Mutating a nanobody against ferrous iron transport protein A

The target is ferrous iron transport protein A from Bacillota, possibly just one domain of it: MKTIVKSLTGRRCLYDMQKKCCCRVVSIPDHPLLDSLGICSDAVITVENKYKFGGPVLLKIDTATVAIGKDIAEQILVEEVAV

The starting nanobody, numbered straight along the chain: QVQLVESGGGLVQAGGSLRLSCAASGSISRFLLMGWYRQAPGKQRELVAVIFSDGGTDYADSVEGRSTISSDNAKNTVYLQLSSLKPEDTAVYYCNALERLGGYEIASGEYWGQGTQVTVSS

A model of the two together, with the target as the first chain:
């Protein structure tokens, strides 16, 4: 039996997360800038904005605002943080 | 180092139109995205419209169909045309930009203008 259950704790790509979601990074692609921006395994990030038509994901990391384009954000695996 | 200066705000009658401008002190091609936010008294700041470096645009539901964001790279300026204005559009409108890092679709330098007041009277 297959049941679709809405869950706040599943692993998903960053691009699919909803606005104002708090997430923990599970894995990132091999990319020269992500670690230096604080986007690394176990980092906690907040999705500040989501744009309707394939635009970048706007993130808050500590006090910094970072935008990550769709192709890169689709390769970042996260899980929602239960607060 | 980049400065963003908004202009075009003011008092307008309901049903009227305004064009807001955001002039950057340098080339706007350096930004991954530019946009407009607004903050009404007693409310949280909200996105109004955004334009991406590839020319794509996005709008908040509250202004979709009544607003147009555009850019003029030669003048380093982004515009927000507001039409069919309502009293609930009364707010301070802020220009915002995020600077691209290297040649990637990543930005982290955030810039804000000082804001321009839009007041819509009945």
């Amino acid at each position: 039996m297959k049941t679709i259950v809405k869950s706040l704790t599943g692993r998903r790509c960053l691009y699919d997360m909803q606005k104002k979601c708090c997430c923990r990074v599970v894995s990132i692609p091999d990319h020269p800038l992500l670690d230096s921006l604080g986007i690394c395994s176990d980092a906690v990030i907040t999705v500040e904005n989501k744009y309707k038509f394939g635009g970048p994901v706007l993130l808050k990391i500590d006090t910094a605002t970072v935008a990550i384009g769709k192709d890169i954000a689709e390769q970042i695996l996260v899980e929602e943080v239960a607060v | 180092q980049v400065q963003l200066v908004e202009s075009g705000g003011g008092l307008v009658q309901a049903g009227g139109s305004l064009r807001l401008s955001c002039a950057a002190s340098g080339s706007i091609s350096r930004f991954l995205l530019m946009g407009w936010y607004r903050q009404a008294p007693g409310k949280q700041r909200e996105l109004v419209a955004v334009i991406f470096s590839d020319g794509g645009t996005d709008y908040a539901d509250s202004v979709e169909g009544r607003s147009t964001i555009s850019s003029d790279n030669a003048k380093n300026t982004v515009y927000l045309q507001l039409s069919s204005l309502k009293p609930e559009d009364t707010a301070v409108y802020y220009c915002n930009a995020l600077e691209r890092l290297g040649g990637y679709e990543i930005a982290s330098g955030e810039y804000w203008g000082q804001g321009t007041q839009v007041t819509v009277s009945s």

Every structure here is computed, and every change in binding is a prediction, not a measurement.

Q: Is the L98R variant predicted to bind the target worse?

A: No, about equally, so the parent sequence stays as it is. Position 98 is in CDR3, where the parent's leucine only grazes the target's Leu58, Thr65 and Ala67. Arg98 settles more firmly against Leu58, and the binder's Leu32 now reaches the target's Ala67. Arginine carries a charge, but its long hydrocarbon stretch can probably lie against a leucine, which may be why the swap is tolerated.

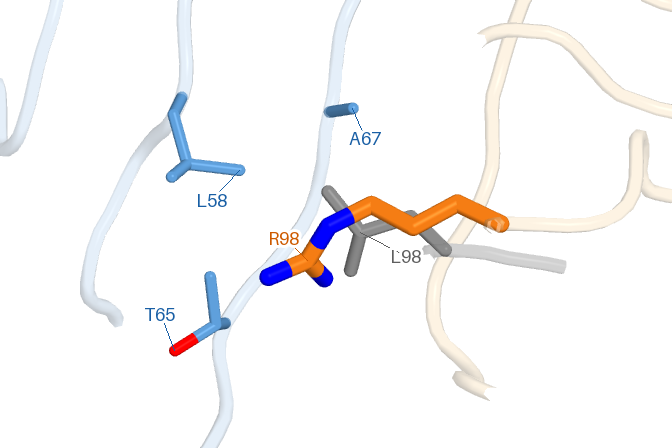
L98R in close-up, with the old side chain in gray, the new one in orange and the target's Leu58, Thr65 and Ala67 in blue. Dashes in these pictures mark polar contacts in a single prediction; only those that persist from model to model count as bonds in the text.

Q: When you have a moment, I would like to know how the L33Y + L101R variant compares with the parent sequence in its predicted affinity for the target.

A: It falls far short in the prediction, and the parent sequence is kept. The binder's Leu33, in CDR1, lightly touches the target's Tyr51, Pro56 and Ala67. Its Leu101, in CDR3, does more, packing against Leu33 and Leu37 on a target helix. With both replaced, the model no longer settles on a pose that can be trusted, so there are no new contacts to read. A charged arginine is a poor match for two leucines, but the round cannot say how much of the drop belongs to either mutation.

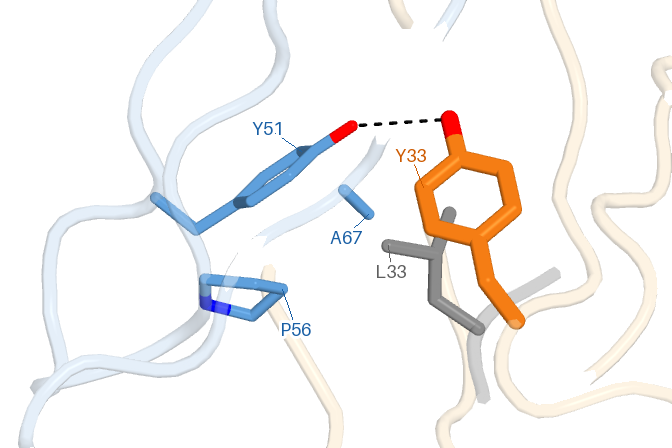
L33Y in close-up, with the target's Tyr51, Pro56 and Ala67.

Q: Would Y104R + I106L disrupt binding to the target, as predicted?

A: Yes, predicted binding is worse, and the parent sequence stays. Both positions are in CDR3. Tyr104 packs on the target's His31, Pro32 and Leu33, and Arg104 finds no lasting contact there. Leu106, by contrast, touches more than Ile106 did: it keeps Ile68 and Ile72 and adds His31, Leu33, Leu34 and Leu37. The neighboring Glu105 also picks up Ile72. Those gains evidently do not make up the difference, and the lost tyrosine ring is a plausible reason, though this pair does not isolate it.

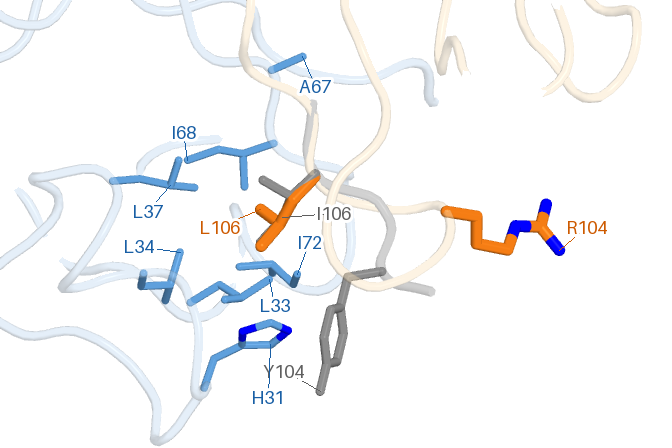
Y104R and I106L in close-up, with the target's His31, Leu33, Leu34, Leu37, Ala67, Ile68 and Ile72.

Q: Is the L101F + A107M variant predicted to bind the target worse?

A: Yes, far worse, so the parent sequence is unchanged. Leu101 is the CDR3 residue that packs on the target's Leu33 and Leu37. Ala107, further along the same loop, pairs with the target's Ala67 through a hydrogen bond between the two backbones. The variant gives no dependable pose, so the fate of these contacts is unknown. Both new side chains are larger than the old ones, and crowding is a reasonable guess, but the two effects cannot be separated.

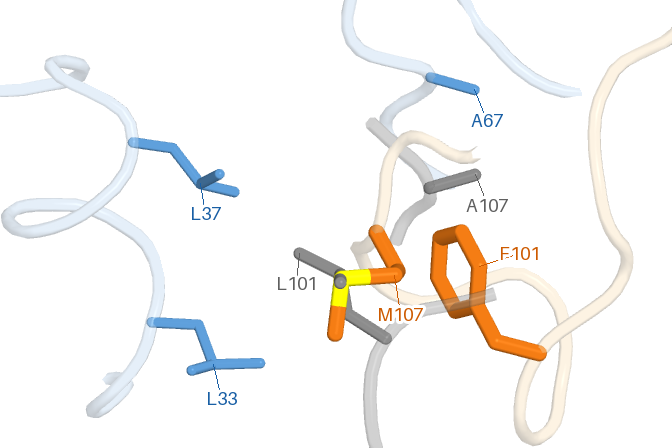
L101F and A107M in close-up, with the target's Leu33, Leu37 and Ala67.

Q: When you have a moment, how does the L32H + T57E variant compare with the parent sequence in its predicted affinity for the target?

A: It is predicted to fall far short, and the parent sequence goes on unaltered. Leu32, in CDR1, packs on the target's Pro56. Thr57, in CDR2, just brushes the target's Phe53. Once both are changed, the model cannot place the binder with any certainty. Histidine is more polar than leucine, and glutamate brings a charge close to a phenylalanine, so either could be unwelcome. The round does not show which matters more.

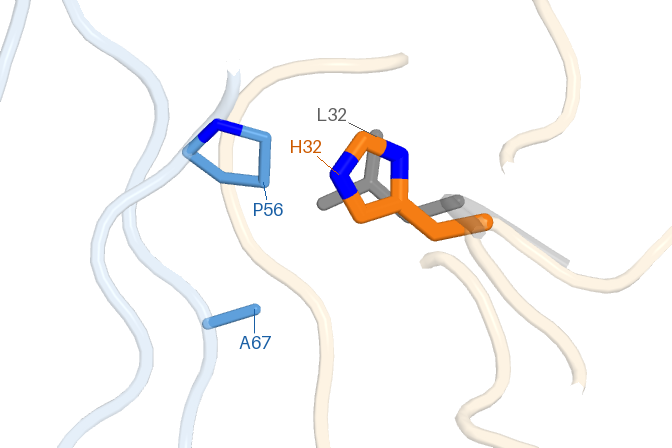
L32H in close-up, with the target's Pro56 and Ala67.

Q: Would E105L disrupt binding to the target, according to the prediction?

A: Yes, severely, and the parent sequence stays in place. Glu105 is in CDR3, and its listed contact is a backbone-to-backbone hydrogen bond with the target's Gly69. Leucine has a backbone too, so that bond is not ruled out by the swap, yet the variant yields no reliable pose. The contacts do not explain the size of the loss. All that can be said is that a greasy side chain replaces a charged one here, at a heavy predicted cost.

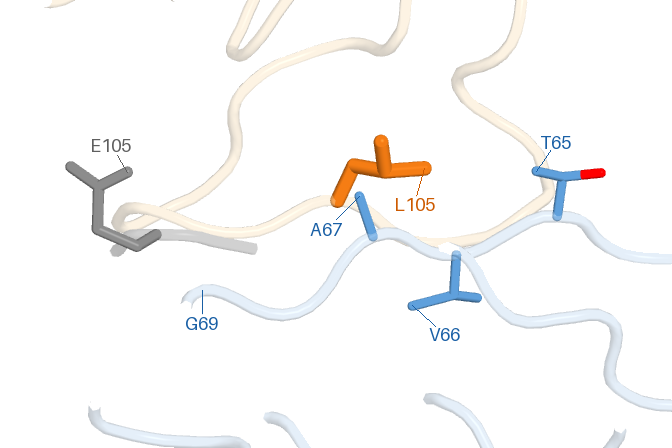
E105L laid onto the earlier design's pose, with the target's Thr65, Val66, Ala67 and Gly69.

Q: Is the Y104H + I106R variant predicted to bind the target worse?

A: Yes, far worse, and the parent sequence remains. Tyr104 covers the target's His31, Pro32 and Leu33, while Ile106 packs on Ile68 and Ile72. No believable pose emerges for the variant. Arginine puts a charge where isoleucine met two other isoleucines, which looks like a mismatch. Histidine also gives position 104 a smaller ring, so the blame may be shared.

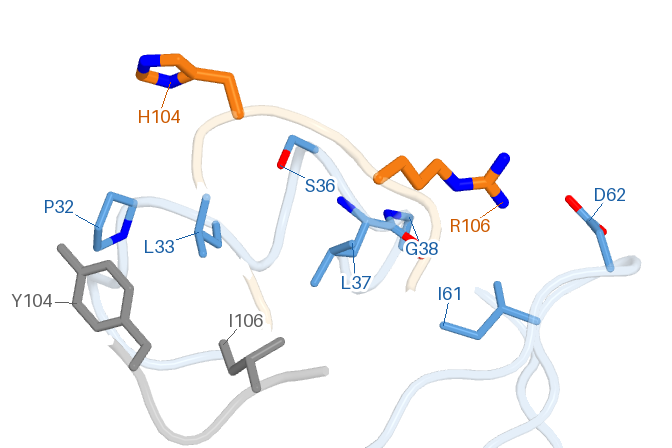
Y104H and I106R laid onto the earlier design's pose, with the target's Pro32, Leu33, Ser36, Leu37, Gly38, Ile61 and Asp62.

Q: When you have a moment, I would like to know how the E110R variant compares with the parent sequence in its predicted affinity for the target.

A: It falls far short in the prediction, so the parent sequence is retained. Glu110, near the end of CDR3, both hydrogen-bonds to and packs on Thr65, which sits in a target strand. With arginine there, the predicted complex loses its definition and no replacement contact can be named. This is a single mutation, so the loss belongs to position 110. The likely reason is that the acid group is gone and a longer side chain of opposite charge stands in its place.

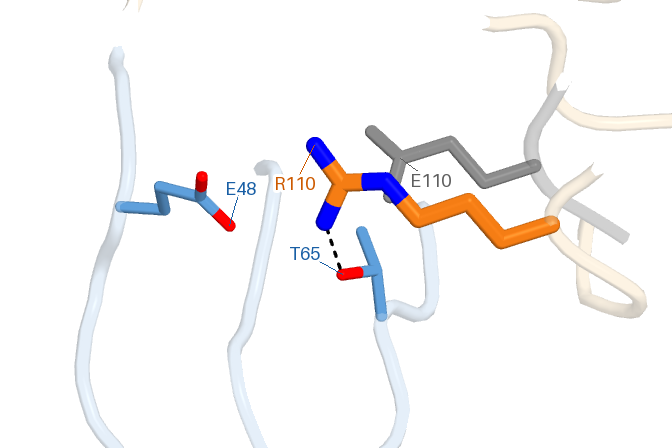
E110R in close-up, with the target's Glu48 and Thr65.

Q: Would T57N + S108A disrupt binding to the target, as predicted?

A: No, it enhances predicted binding, and this variant becomes the parent sequence. The contacts hardly show why. Thr57 in CDR2 brushes the target's Phe53, and Asn57 has no lasting contact at all. Ser108 in CDR3 lightly touches the target's Leu37, Thr65 and Val66, and Ala108 does just the same. Alanine drops a polar hydroxyl beside a leucine and a valine, which may help, but the two mutations arrive together and neither can claim the gain.

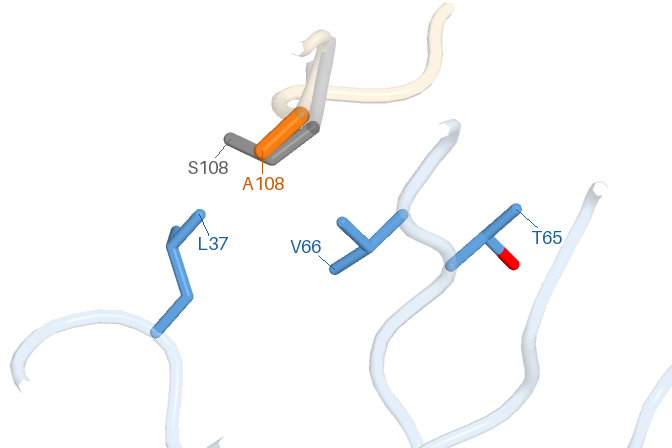
S108A in close-up, with the target's Leu37, Thr65 and Val66.

Q: Is the F52L + L101F variant predicted to bind the target worse than this new parent?

A: Yes, far worse, and the parent sequence holds. In CDR2, Phe52 packs on the target's Tyr51, Gly55 and Pro56, whereas Leu52 packs on Phe53 and Pro56. The binder's Asp58 also gains Phe53. In CDR3, Phe101 keeps the same two partners as Leu101, the target's Leu33 and Leu37. So the contacts shift without collapsing, and they do not account for so large a drop. Phenylalanine is bulkier than leucine, so strain around position 101 is possible, but nothing here demonstrates it.

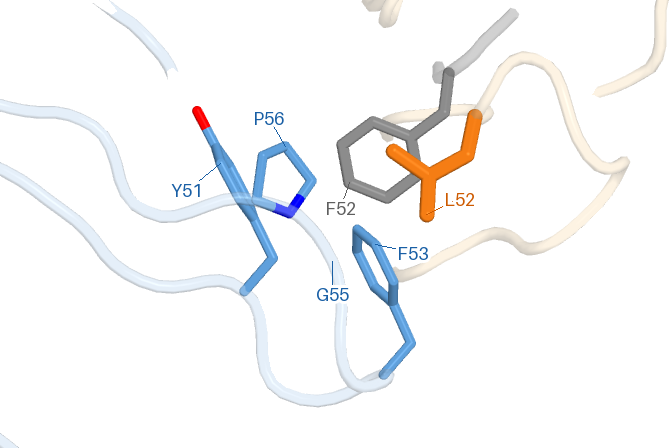
F52L in close-up, with the target's Tyr51, Phe53, Gly55 and Pro56.

Q: When you have a moment, how does the D58I variant compare with the parent sequence in its predicted affinity for the target?

A: It is predicted to fall far short, leaving the parent sequence as it was. Asp58, in CDR2, is busy: it packs on the target's Tyr51 and Lys52, forms a salt bridge with Lys52, and uses its side chain to hydrogen-bond to that lysine's backbone. The model finds no firm pose with isoleucine instead. The inference is simple, since isoleucine has neither the negative charge nor the polar atoms to replace what aspartate does for Lys52.

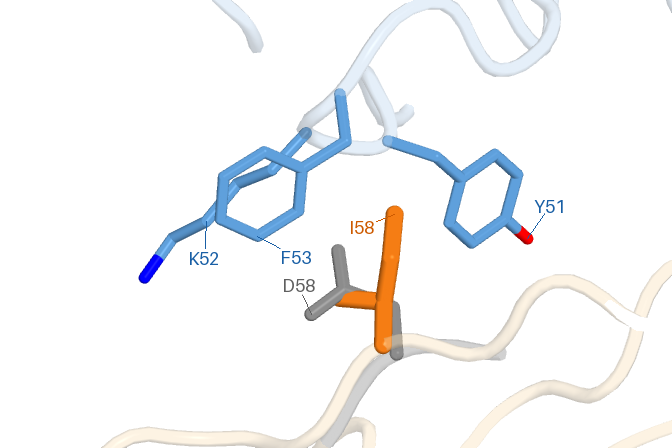
D58I in close-up, with the target's Tyr51, Lys52 and Phe53.

Q: Would L32Y + N57T disrupt binding to the target, according to the prediction?

A: Yes, predicted binding is worse, and the parent sequence stays. In CDR1, Tyr32 packs properly on the target's Pro56 and Ala67, which Leu32 only grazes. In CDR2, N57T restores the starting residue, and neither asparagine nor threonine holds a lasting contact. The binder's Phe52 also loses the target's Gly55. On contacts alone tyrosine looks like an improvement, so the result is not well explained. The return to threonine may be costly, but the pair leaves that open.

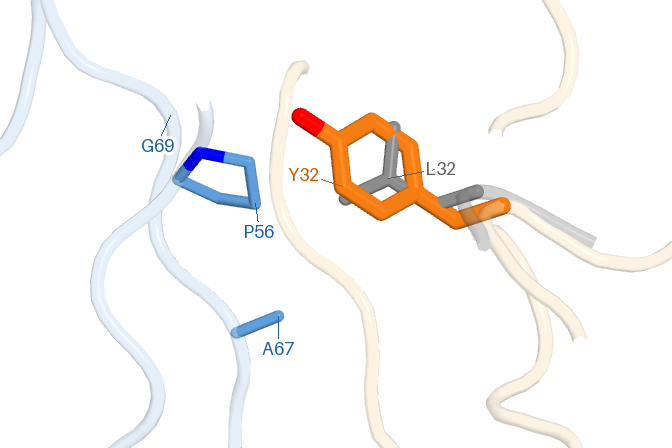
L32Y in close-up, with the target's Pro56, Ala67 and Gly69.

Q: Is the D58M + L98F variant predicted to bind the target worse?

A: Yes, far worse, so the parent sequence is not replaced. Met58 keeps only the packing on the target's Tyr51, and everything Asp58 did with Lys52 is gone. The binder's Glu64 loses its salt bridge to Lys52 as well, and Glu110 lets go of Thr65. In CDR3, Phe98 packs on the target's Leu58 and Thr65, where Leu98 made lighter contact, and Gly109 gains a backbone-to-backbone hydrogen bond with Thr65. An uncharged methionine cannot form the salt bridge, which probably weighs heavily, though the share due to L98F is unknown.

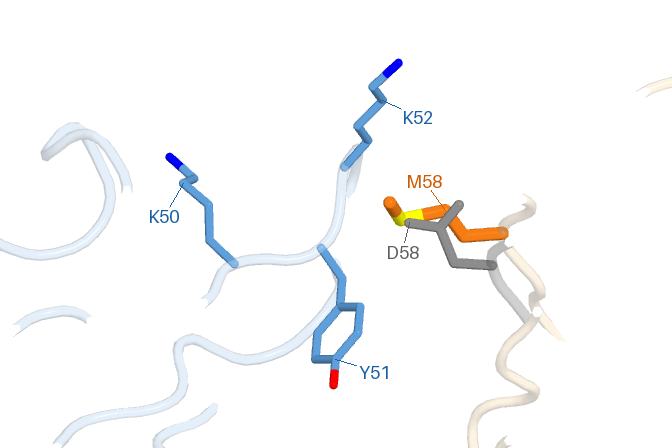
D58M in close-up, with the target's Lys50, Tyr51 and Lys52.

Q: When you have a moment, I would like to know how the L32Y + F52L variant compares with the parent sequence in its predicted affinity for the target.

A: It outperforms the parent in the prediction and takes its place. Tyr32 again packs on the target's Pro56 and Ala67, instead of grazing them as leucine does. Leu52 gives up Tyr51 and Gly55, keeps Pro56 and gains Phe53, which the binder's Asp58 now touches too. Tyrosine's broad ring is probably a good cover for a proline and an alanine. Still, each mutation has already appeared in a pair that scored lower, and this round does not separate them.

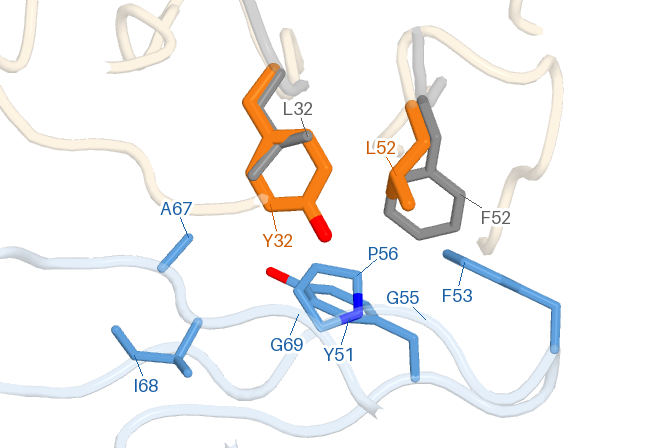
L32Y and F52L in close-up, with the target's Tyr51, Phe53, Gly55, Pro56, Ala67, Ile68 and Gly69.

Q: Would E110Y disrupt binding to the target, as predicted?

A: Yes, drastically, and the parent sequence is kept. Glu110 is still hydrogen-bonded to the target's Thr65 and packed against it. Tyr110 leaves the model without a pose worth interpreting. Tyrosine has a hydroxyl that could hydrogen-bond in principle, so polarity alone does not seem to be enough. The likelier inference is that this spot suits glutamate's compact acid group and not a bulky ring.

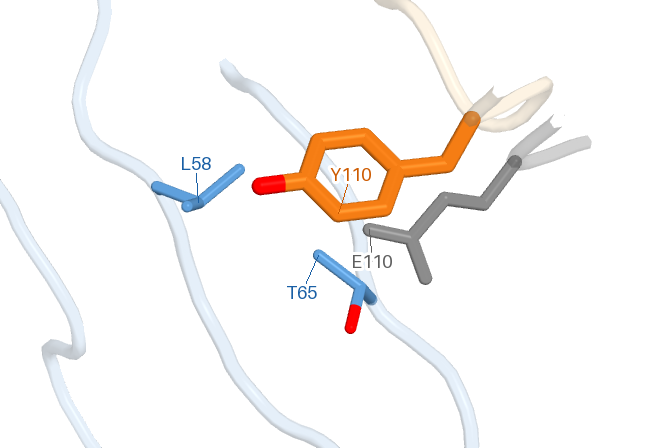
E110Y in close-up, with the target's Leu58 and Thr65.

Q: Is the A107G variant predicted to bind the target worse?

A: No, better, and it becomes the parent sequence. The CDR3 backbone at position 107 keeps its hydrogen bond with the backbone of the target's Ala67, a bond that needs no side chain. Next door, the binder's Ile106 adds the target's Leu37 to its packing. Glycine is smaller and more flexible than alanine, which perhaps lets the loop settle more closely. As the only mutation in the round, it earns the predicted gain by itself.

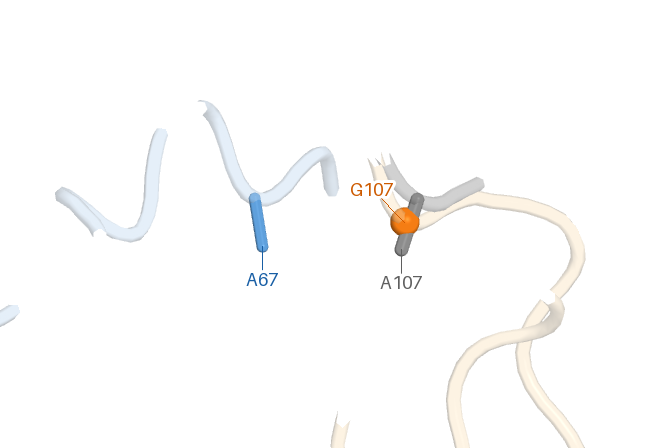
A107G in close-up, with the target's Ala67.

Q: When you have a moment, how does the I106W + E110S variant compare with the parent sequence in its predicted affinity for the target?

A: It is predicted to fall far short, and the parent sequence stands. Ile106 now packs on four target residues, Leu33, Leu37, Ile68 and Ile72, while Glu110 holds Thr65. With both changed, the modelled interface is too uncertain to describe. Serine is short and uncharged, so it is a weak stand-in for glutamate, and tryptophan may simply be too large for isoleucine's place. Their separate costs are not known.

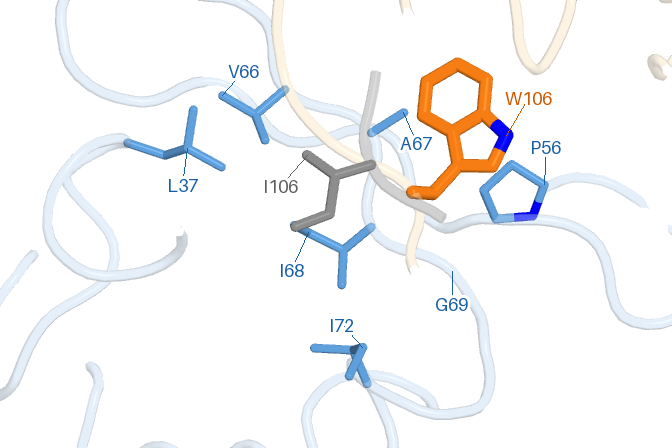
I106W in close-up, with the target's Leu37, Pro56, Val66, Ala67, Ile68, Gly69 and Ile72.

Q: Would Y104R on its own disrupt binding to the target, according to the prediction?

A: Yes, predicted binding is far worse, and the parent sequence is unchanged. Tyr104 packs on the target's His31, Pro32 and Leu33, and Arg104 has no steady contact with any of them. This time no second mutation clouds the picture, so the loss comes from position 104. An aromatic ring likely suits this patch in a way that a flexible, charged chain does not.

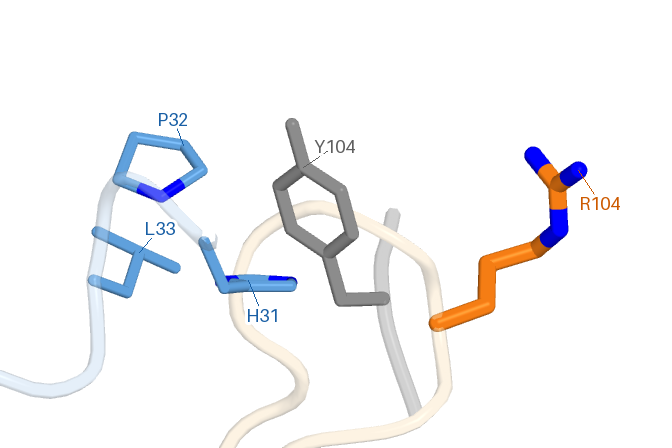
Y104R in close-up, with the target's His31, Pro32 and Leu33.

The best design overall is the A107G variant, which carries L32Y, F52L, T57N, A107G and S108A relative to the start and is predicted to bind far better than it: QVQLVESGGGLVQAGGSLRLSCAASGSISRFYLMGWYRQAPGKQRELVAVILSDGGNDYADSVEGRSTISSDNAKNTVYLQLSSLKPEDTAVYYCNALERLGGYEIGAGEYWGQGTQVTVSS

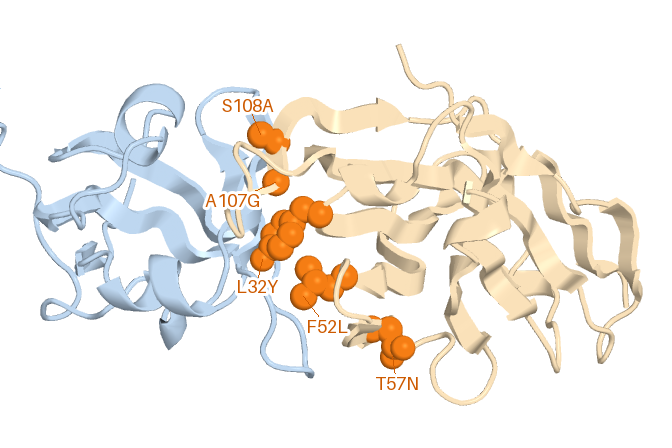
The whole final complex, with the target in pale blue, the binder in pale orange and the side chains that differ from the start as orange spheres.

What does this target want from a binder? The predictions favor negative charge around the target's Lys52. Asp58 is the tested case, and both uncharged replacements fall far, one of them alone. Asp61 and Glu64 also form salt bridges with Lys52 but are never mutated, so keeping them is only prudent.

In CDR3, the predictions favor tyrosine at 104, over the target's His31, Pro32 and Leu33, and glutamate at 110, against Thr65. Arginine fails alone at both. Position 106 favors a mid-sized greasy side chain facing Leu33, Leu37, Ile68 and Ile72, with charge and great bulk best avoided, though those tests are all paired. Leucine at 101 is the safe choice for the same reason: every replacement falls far, but always in company. Glu105 should stay, even if its contacts do not say why. At 107, where the backbone does the work, small is favored, and glycine beats alanine.

Elsewhere the advice is softer. Tyrosine at 32 and leucine at 52 do well together, over Pro56 and Phe53, but neither is proven alone. Asparagine at 57 and alanine at 108 come as a similar pair. Position 98 is forgiving, at least of arginine.